An asparagine in a loop of the target, an acyltransferase from Pseudoalteromonas, marked one end of the binding site, where it made hydrogen bonds to both a helix and the tail of a 77-residue minibinder. Every structure and every effect on binding described here was predicted by computation, not measured.

Target sequence: MDSTSGAPFPNDVVKLTSAKRPNFDTGKIVIGNNACLQGTCIVAYESVCIGNNALFGSNVVIMDCDGHTLQHRFNEDEVARLSVRPVVIGDDVWVGYGAIILKGVTIGDNAVIGAGSVVHCDVPSGGVVAGNPAKLIKRHS

Starting binder: SPARLVLEAIPEVELRLPDGRIQRFTLDVNAKGMTLQEFADEIRRRTRKRLRKRGYDPSKVEAIVILLGGIEIKIHL

The binder's N-terminal loop paired backbone to backbone with target Asp12 and Val14, and its fourth strand did likewise with target Ile29 and Ile31. Each trial made substitutions in the parent, meaning the best-ranked binder up to that point.

Trial 1 changed Ile71 to Val and Glu72 to Thr in the fourth strand. Ile71 had rested against target Leu16 and Ile29, while Glu72 touched target Val30 and formed a salt bridge with Lys28. The variant ranked far worse and could not be placed reliably. Shortening both side chains may have left the strand pairing poorly supported.

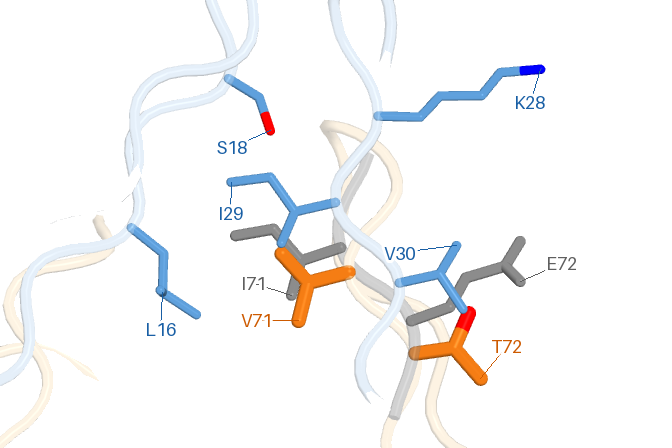
Ile71 to Val and Glu72 to Thr near target Leu16, Lys28, Ile29 and Val30, with old side chains gray, new ones orange and target residues blue. Only one of the repeated predictions is pictured each time, with dashes for its possible hydrogen bonds; the text counts only contacts that most of the models share.

Trial 2 changed Ile73 to Leu and Lys74 to Arg. Ile73 had grazed target Ile31, and Lys74 bonded to that residue's backbone and lay against target Gly32. Predicted binding was essentially unchanged, so the parent stayed. Leu73 settled against target Ile31, and Arg74 reached target Val30 and the Asn33 backbone, but binder His76 lost a hydrogen bond to Asn33, perhaps offsetting those gains.

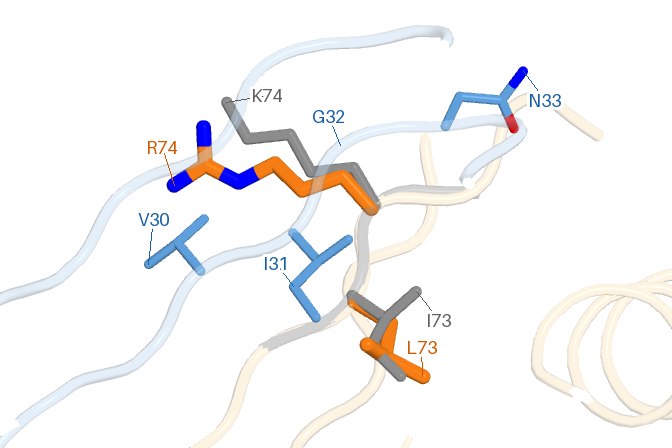
Ile73 to Leu and Lys74 to Arg beside target Val30 through Asn33.

In trial 3, Val6 to His accompanied Leu36 to Val. Val6 had sat against target Val13 and Lys15, and Leu36, in the first helix, against target Ala35 and Leu37. By the model, binding became far less likely. No dependable complex emerged, possibly because both hydrophobic contacts needed side chains of a particular size.

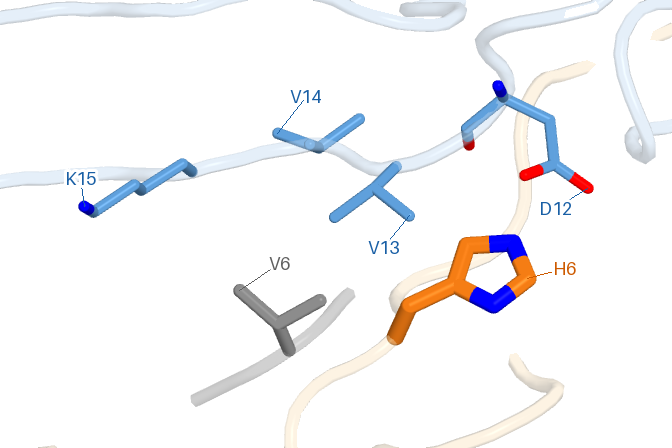
Val6 to His beside target Asp12 through Lys15.

Trial 4 combined Gln23 to Glu, Leu68 to Glu and Gly70 to Ser. Only Gly70 had steady contacts, through its backbone, with target Ser18 and Ile29. The design ranked better and became the parent. Ser70 hydrogen-bonded to both residues, while the glutamates made no lasting contact and binder His76 lost a bond to target Asn33. A small hydroxyl plausibly suited this polar spot, although its contribution was not isolated.

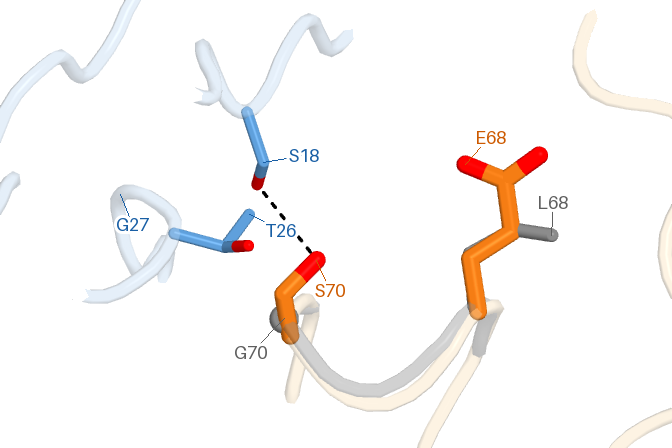
Gly70 to Ser and Leu68 to Glu with target Ser18, Thr26 and Gly27.

Trial 5 changed Leu36 to Glu, at the contact with target Ala35 and Leu37, and Ile73 to Leu, at the fringe of target Ile31. The predicted effect was strongly negative, leaving no trustworthy binding geometry. Since Leu73 had been tolerated in trial 2, a charge placed against a hydrophobic patch was the likelier cause.

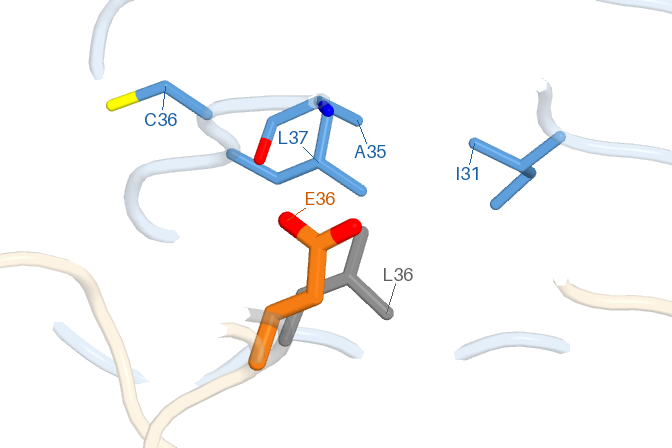
Leu36 to Glu near target Ile31, Ala35 and Leu37.

Trial 6 made the substitutions Ser1 to Gly, Ser70 to Gly and Ile71 to Val. On the target, Ser1 had brushed Gln38, Ser70 had bonded to Ser18, and Ile71 had covered Leu16 and Ile29. This variant ranked worse. The Ser18 bond disappeared and binder Glu72 left target Val30. Val71 kept both partners, though it may have filled the space less well.

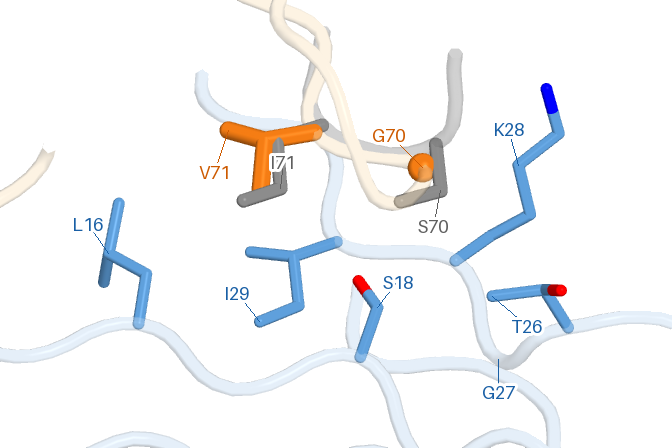
Ser70 to Gly and Ile71 to Val near target Leu16, Ser18 and Ile29.

Trial 7 brought together Arg4 to Tyr, Leu36 to Met and Glu72 to Arg. Arg4 had paired with the backbone of target Asp12 and Val14, Leu36 had touched target Ala35 and Leu37, and Glu72 had bridged to target Lys28. The set was predicted to diminish binding sharply. Tyr4 lost the Asp12 bond, Met36 traded Ala35 for Val14, and Arg72 kept only its backbone bonds. Repulsion between Arg72 and Lys28 may have compounded a loosened N-terminal loop.

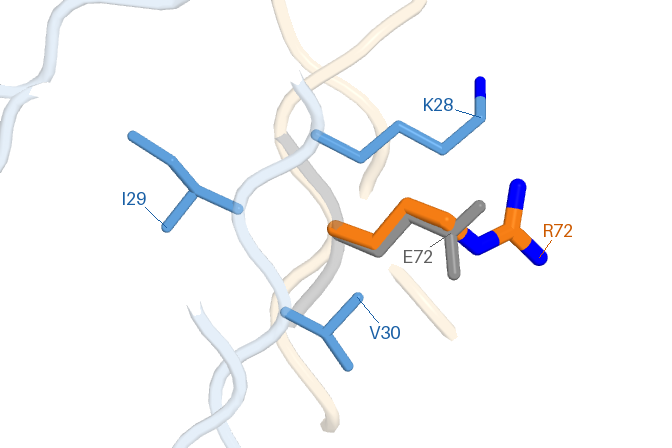
Glu72 to Arg opposite target Lys28, Ile29 and Val30.

Trial 8 changed Ser1 to Leu, Arg4 to Tyr and Ile73 to Trp. Ser1 and Ile73 had only skimmed target Gln38 and Ile31, respectively, whereas Arg4 paired with target Asp12 and Val14. It ranked far below the parent, with no credible placement. The added bulk may have crowded the backbone pairings.

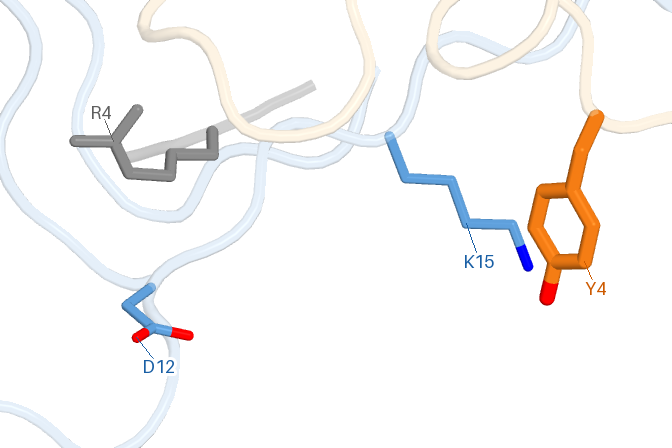
Arg4 to Tyr near target Asp12 and Lys15, overlaid on the parent's pose.

In trial 9 the substitutions were Pro2 to Val, Leu5 to Tyr and Glu72 to Tyr. On the target, Pro2 had grazed Leu37 and Gln38, Leu5 had touched Val14, and Glu72 had engaged Lys28 and Val30. The model judged binding less likely. Both tyrosines retained the packing, and Tyr5 added target Leu16, but the salt bridge was gone and binder Ala3 lost contact with target Asp12 and Leu37. Those losses may have outweighed the extra packing.

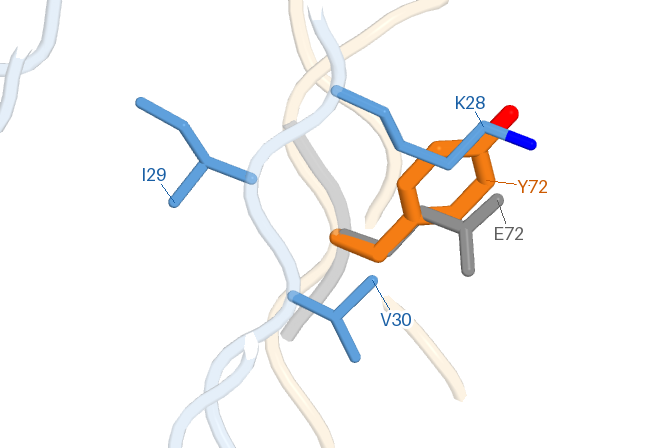
Glu72 to Tyr opposite target Lys28, Ile29 and Val30.

Trial 10 changed Arg4 to Met, Val6 to Tyr and Ile71 to Leu. Arg4 and Val6 had both bonded to the backbone of target Val14, and Ile71 had leaned on target Leu16 and Ile29. The predicted effect was large and negative, and the binder's position became uncertain. Valine and isoleucine branch close to the backbone and favor extended chains, so replacing them may have unsettled both paired segments.

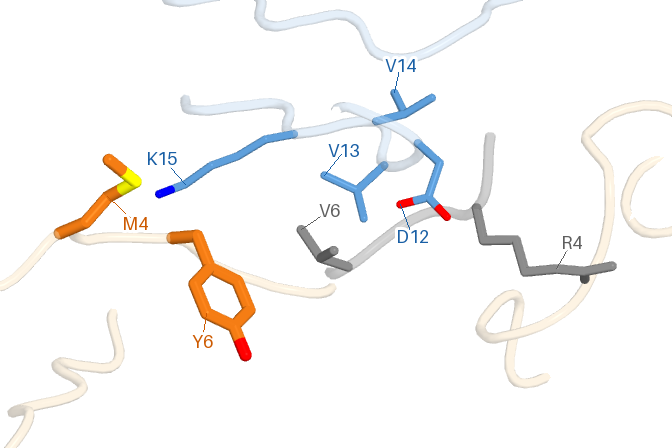
Val6 to Tyr and Arg4 to Met beside target Asp12 through Lys15, overlaid on the parent's pose.

Trial 11 paired Val6 to Leu, at the contact with target Val13 and Lys15, with Glu72 to Asp, at the salt bridge to target Lys28. The variant ranked far worse and yielded no reliable complex. Both substitutions preserved chemical character, which suggested that length or shape mattered at one position or both.

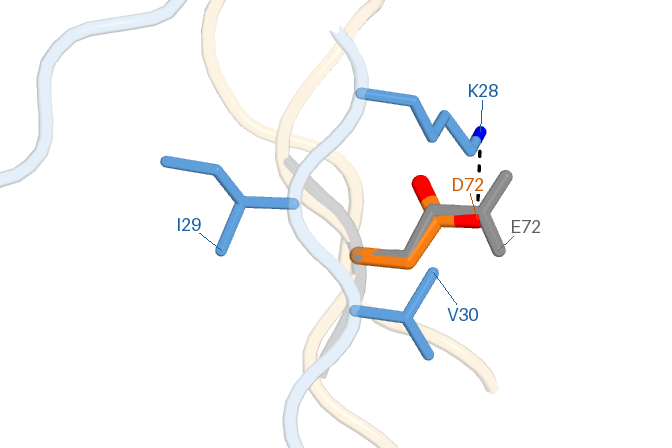
Glu72 to Asp opposite target Lys28, Ile29 and Val30.

Trial 12 changed Ser70 to Asn and Ile75 to Leu. Ser70 had bonded to target Ser18 and Ile29, and Ile75 had no stable partner. The pair was predicted to boost binding and was carried forward. Asn70 gave up Ser18 to lie against target Thr26, and Leu75 brushed target Asn33. Binder Lys74 and His76 each gained a hydrogen bond to Asn33, and Lys74 also met target Val30, suggesting a better-seated strand.

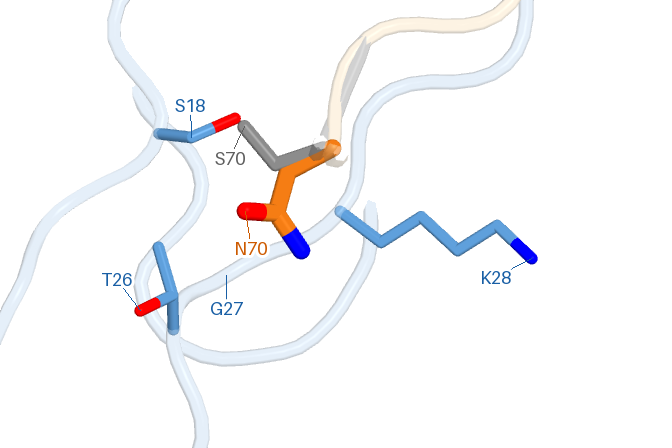
Ser70 to Asn near target Ser18, Thr26, Gly27 and Lys28.

Trial 13 combined Arg4 to Gly, Leu36 to Met and Lys74 to Leu. Their target partners had included Asp12 and Val14 for Arg4, Ala35 and Leu37 for Leu36, and Val30 and Gly32 for Lys74. The result ranked worse. Gly4 lost its backbone bonds, Met36 lost Ala35 and Leu74 lost Val30. Glycine's flexibility may have frayed the loop, since binder Ala3 also slipped off target Val13 and Gln38.

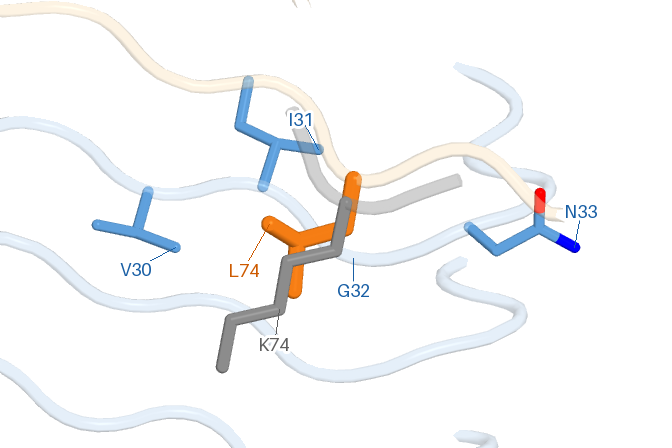
Lys74 to Leu beside target Val30 through Asn33.

Trial 14 changed Glu38 to Asn and Arg44 to His in the first helix, along with Ile73 to Pro. Glu38 had no persistent contact, Arg44 had bonded to target Asn33, and Ile73 had skimmed target Ile31 and Gly32. Binding was far less likely by the model, which found no convincing arrangement. Proline could have distorted the strand, and histidine may have been too short to reach Asn33.

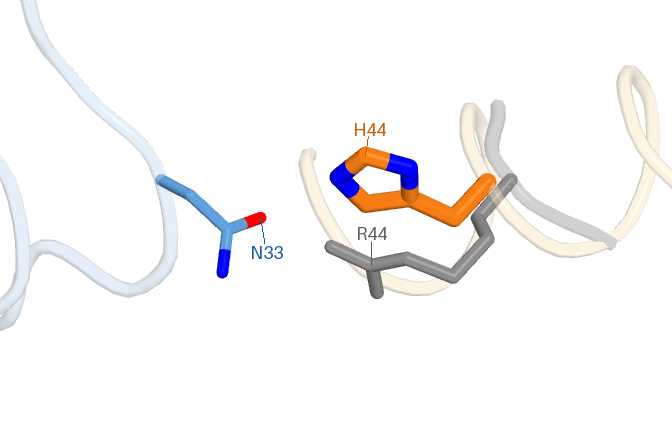
Arg44 to His near target Asn33, overlaid on the parent's pose.

Trial 15 tested Leu5 to Tyr and His76 to Tyr. Leu5 had rested on target Val14, and His76, in the tail, had hydrogen-bonded to target Asn33. The predicted effect was negative. The binder shifted, with Tyr5 leaving Val14 and Ala3 losing its packing, while Tyr76 exchanged one Asn33 bond for a bond to target Asn52. The larger rings may not have fitted the original arrangement together.

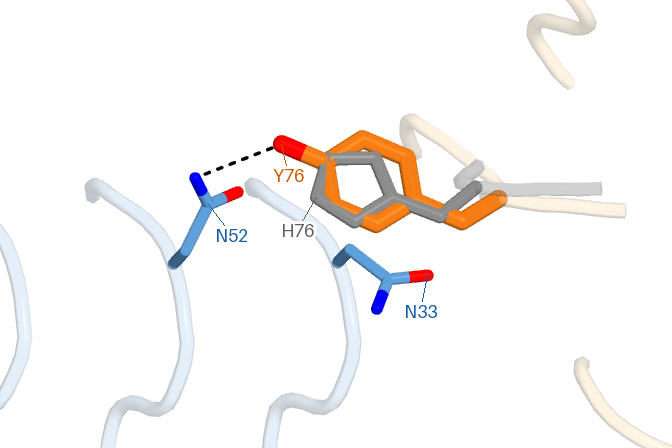
His76 to Tyr with target Asn33 and Asn52.

Trial 16 changed Ala3 to Asp and Lys74 to Leu. Ala3 had nestled among target Asp12, Val13 and Gln38, and Lys74 against target Val30 and Gly32. These substitutions were predicted to diminish binding. Leu74 preserved the old contacts. Asp3 bonded to the backbone of target Asp12 and Gly39 but left Val13, and binder Arg4 lost its Asp12 bond. A carboxylate so near the acidic Asp12 may have cost more than its new bonds returned.

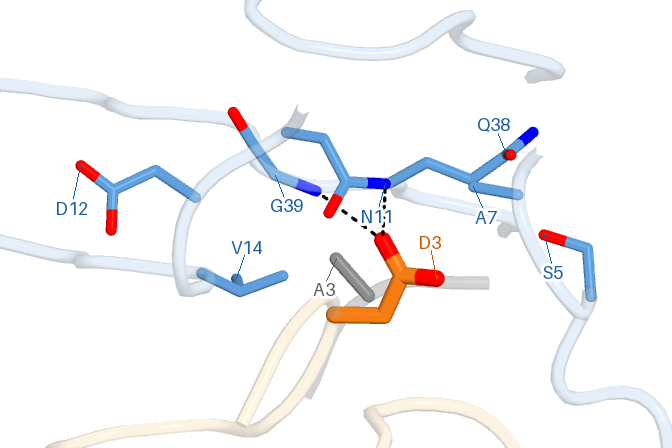
Ala3 to Asp among target Asp12, Val14, Gln38 and Gly39.

Trial 17 joined Pro2 to Lys, Glu38 to Asp and Glu72 to Asp. Pro2 had lightly touched target Cys36 through Gln38, binder Glu38 had no regular partner, and Glu72 had bridged to target Lys28. The design ranked far worse and had no well-defined position on the target. As in trial 11, aspartate's short reach and poor fit to strands offered a possible, unisolated explanation.

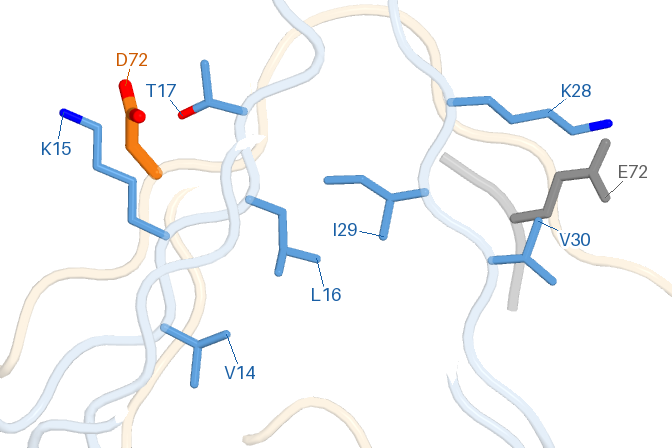
Glu72 to Asp near target Lys28, Ile29 and Val30, overlaid on the parent's pose.

Trial 18 changed Pro2 to Tyr and Glu72 to Met. Pro2 had made only glancing contact around target Leu37, while Glu72 engaged target Lys28 and Val30. The variant was more likely to bind, by the model, and became the parent. Tyr2 lay across target Gly6, Ala7 and Pro8, and its backbone bonded to target Gln38. Met72 kept the strand pairing and Val30 without the salt bridge. New aromatic packing and a long, strand-compatible side chain could both have contributed.

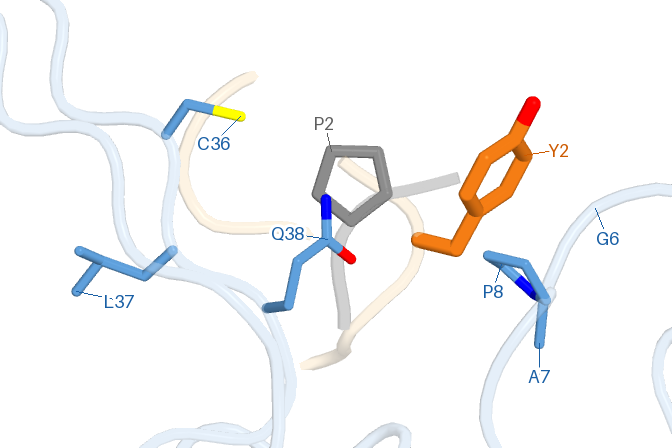
Pro2 to Tyr with target Gly6, Ala7, Pro8 and Gln38.

Trial 19 changed Arg44 to Asp and Lys74 to His. Both old residues had hydrogen-bonded to target Asn33, Lys74 through its backbone while also touching target Val30 and Gly32. The pair was predicted to diminish binding greatly, and no secure placement remained. Shorter side chains may have failed to span the gap at this end of the site.

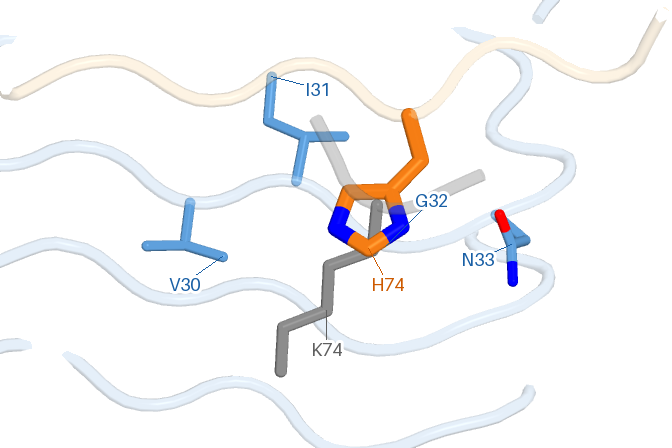
Lys74 to His beside target Val30 through Asn33.

The best design overall came from trial 18 and ranked far better than the start, with a confidently predicted interface. It carried Pro2 to Tyr, Gln23 to Glu, Leu68 to Glu, Gly70 to Asn, Glu72 to Met and Ile75 to Leu.

Final binder: SYARLVLEAIPEVELRLPDGRIERFTLDVNAKGMTLQEFADEIRRRTRKRLRKRGYDPSKVEAIVILEGNIMIKLHL

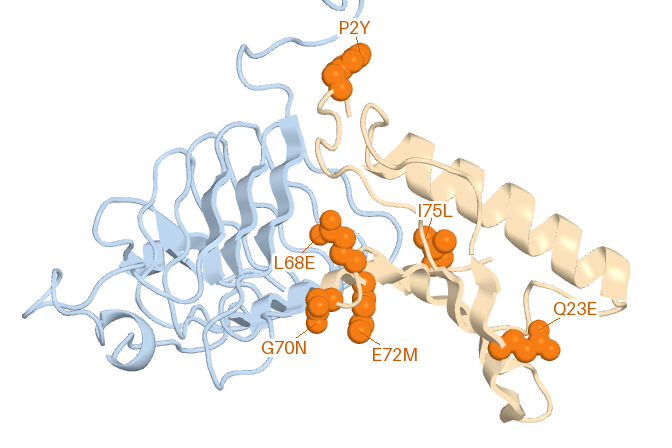
The whole final complex, with the target pale blue, the binder pale orange and side chains that differ from the start as orange spheres.

The predictions favored a binder that paired its backbone with two stretches of the target. Along target Asp12 to Lys15, the preferred loop had a small Ala3, Arg4 holding the backbone pairing, and aliphatic Leu5 and Val6, with an aromatic Tyr2 reaching target Gly6 to Pro8. Along target Ile29 to Asn33, the preferred strand had a compact polar residue at 70, isoleucine at 71, and long, flexible side chains at 72 and 74, with no need for a salt bridge to target Lys28. Binder Leu36 covered target Ala35 and Leu37, while binder Arg44 and His76 supplied hydrogen bonds to target Asn33.

Because substitutions always came in groups, the warnings were less certain for any single position. Designs ranked worse when they carried an acidic residue at binder position 3, 36 or 44, tyrosine at 5 or 76, a short or positive side chain or tyrosine at 72, proline or tryptophan at 73, leucine or histidine at 74, or any tested replacement for Arg4, Val6, Leu36 or Ile71.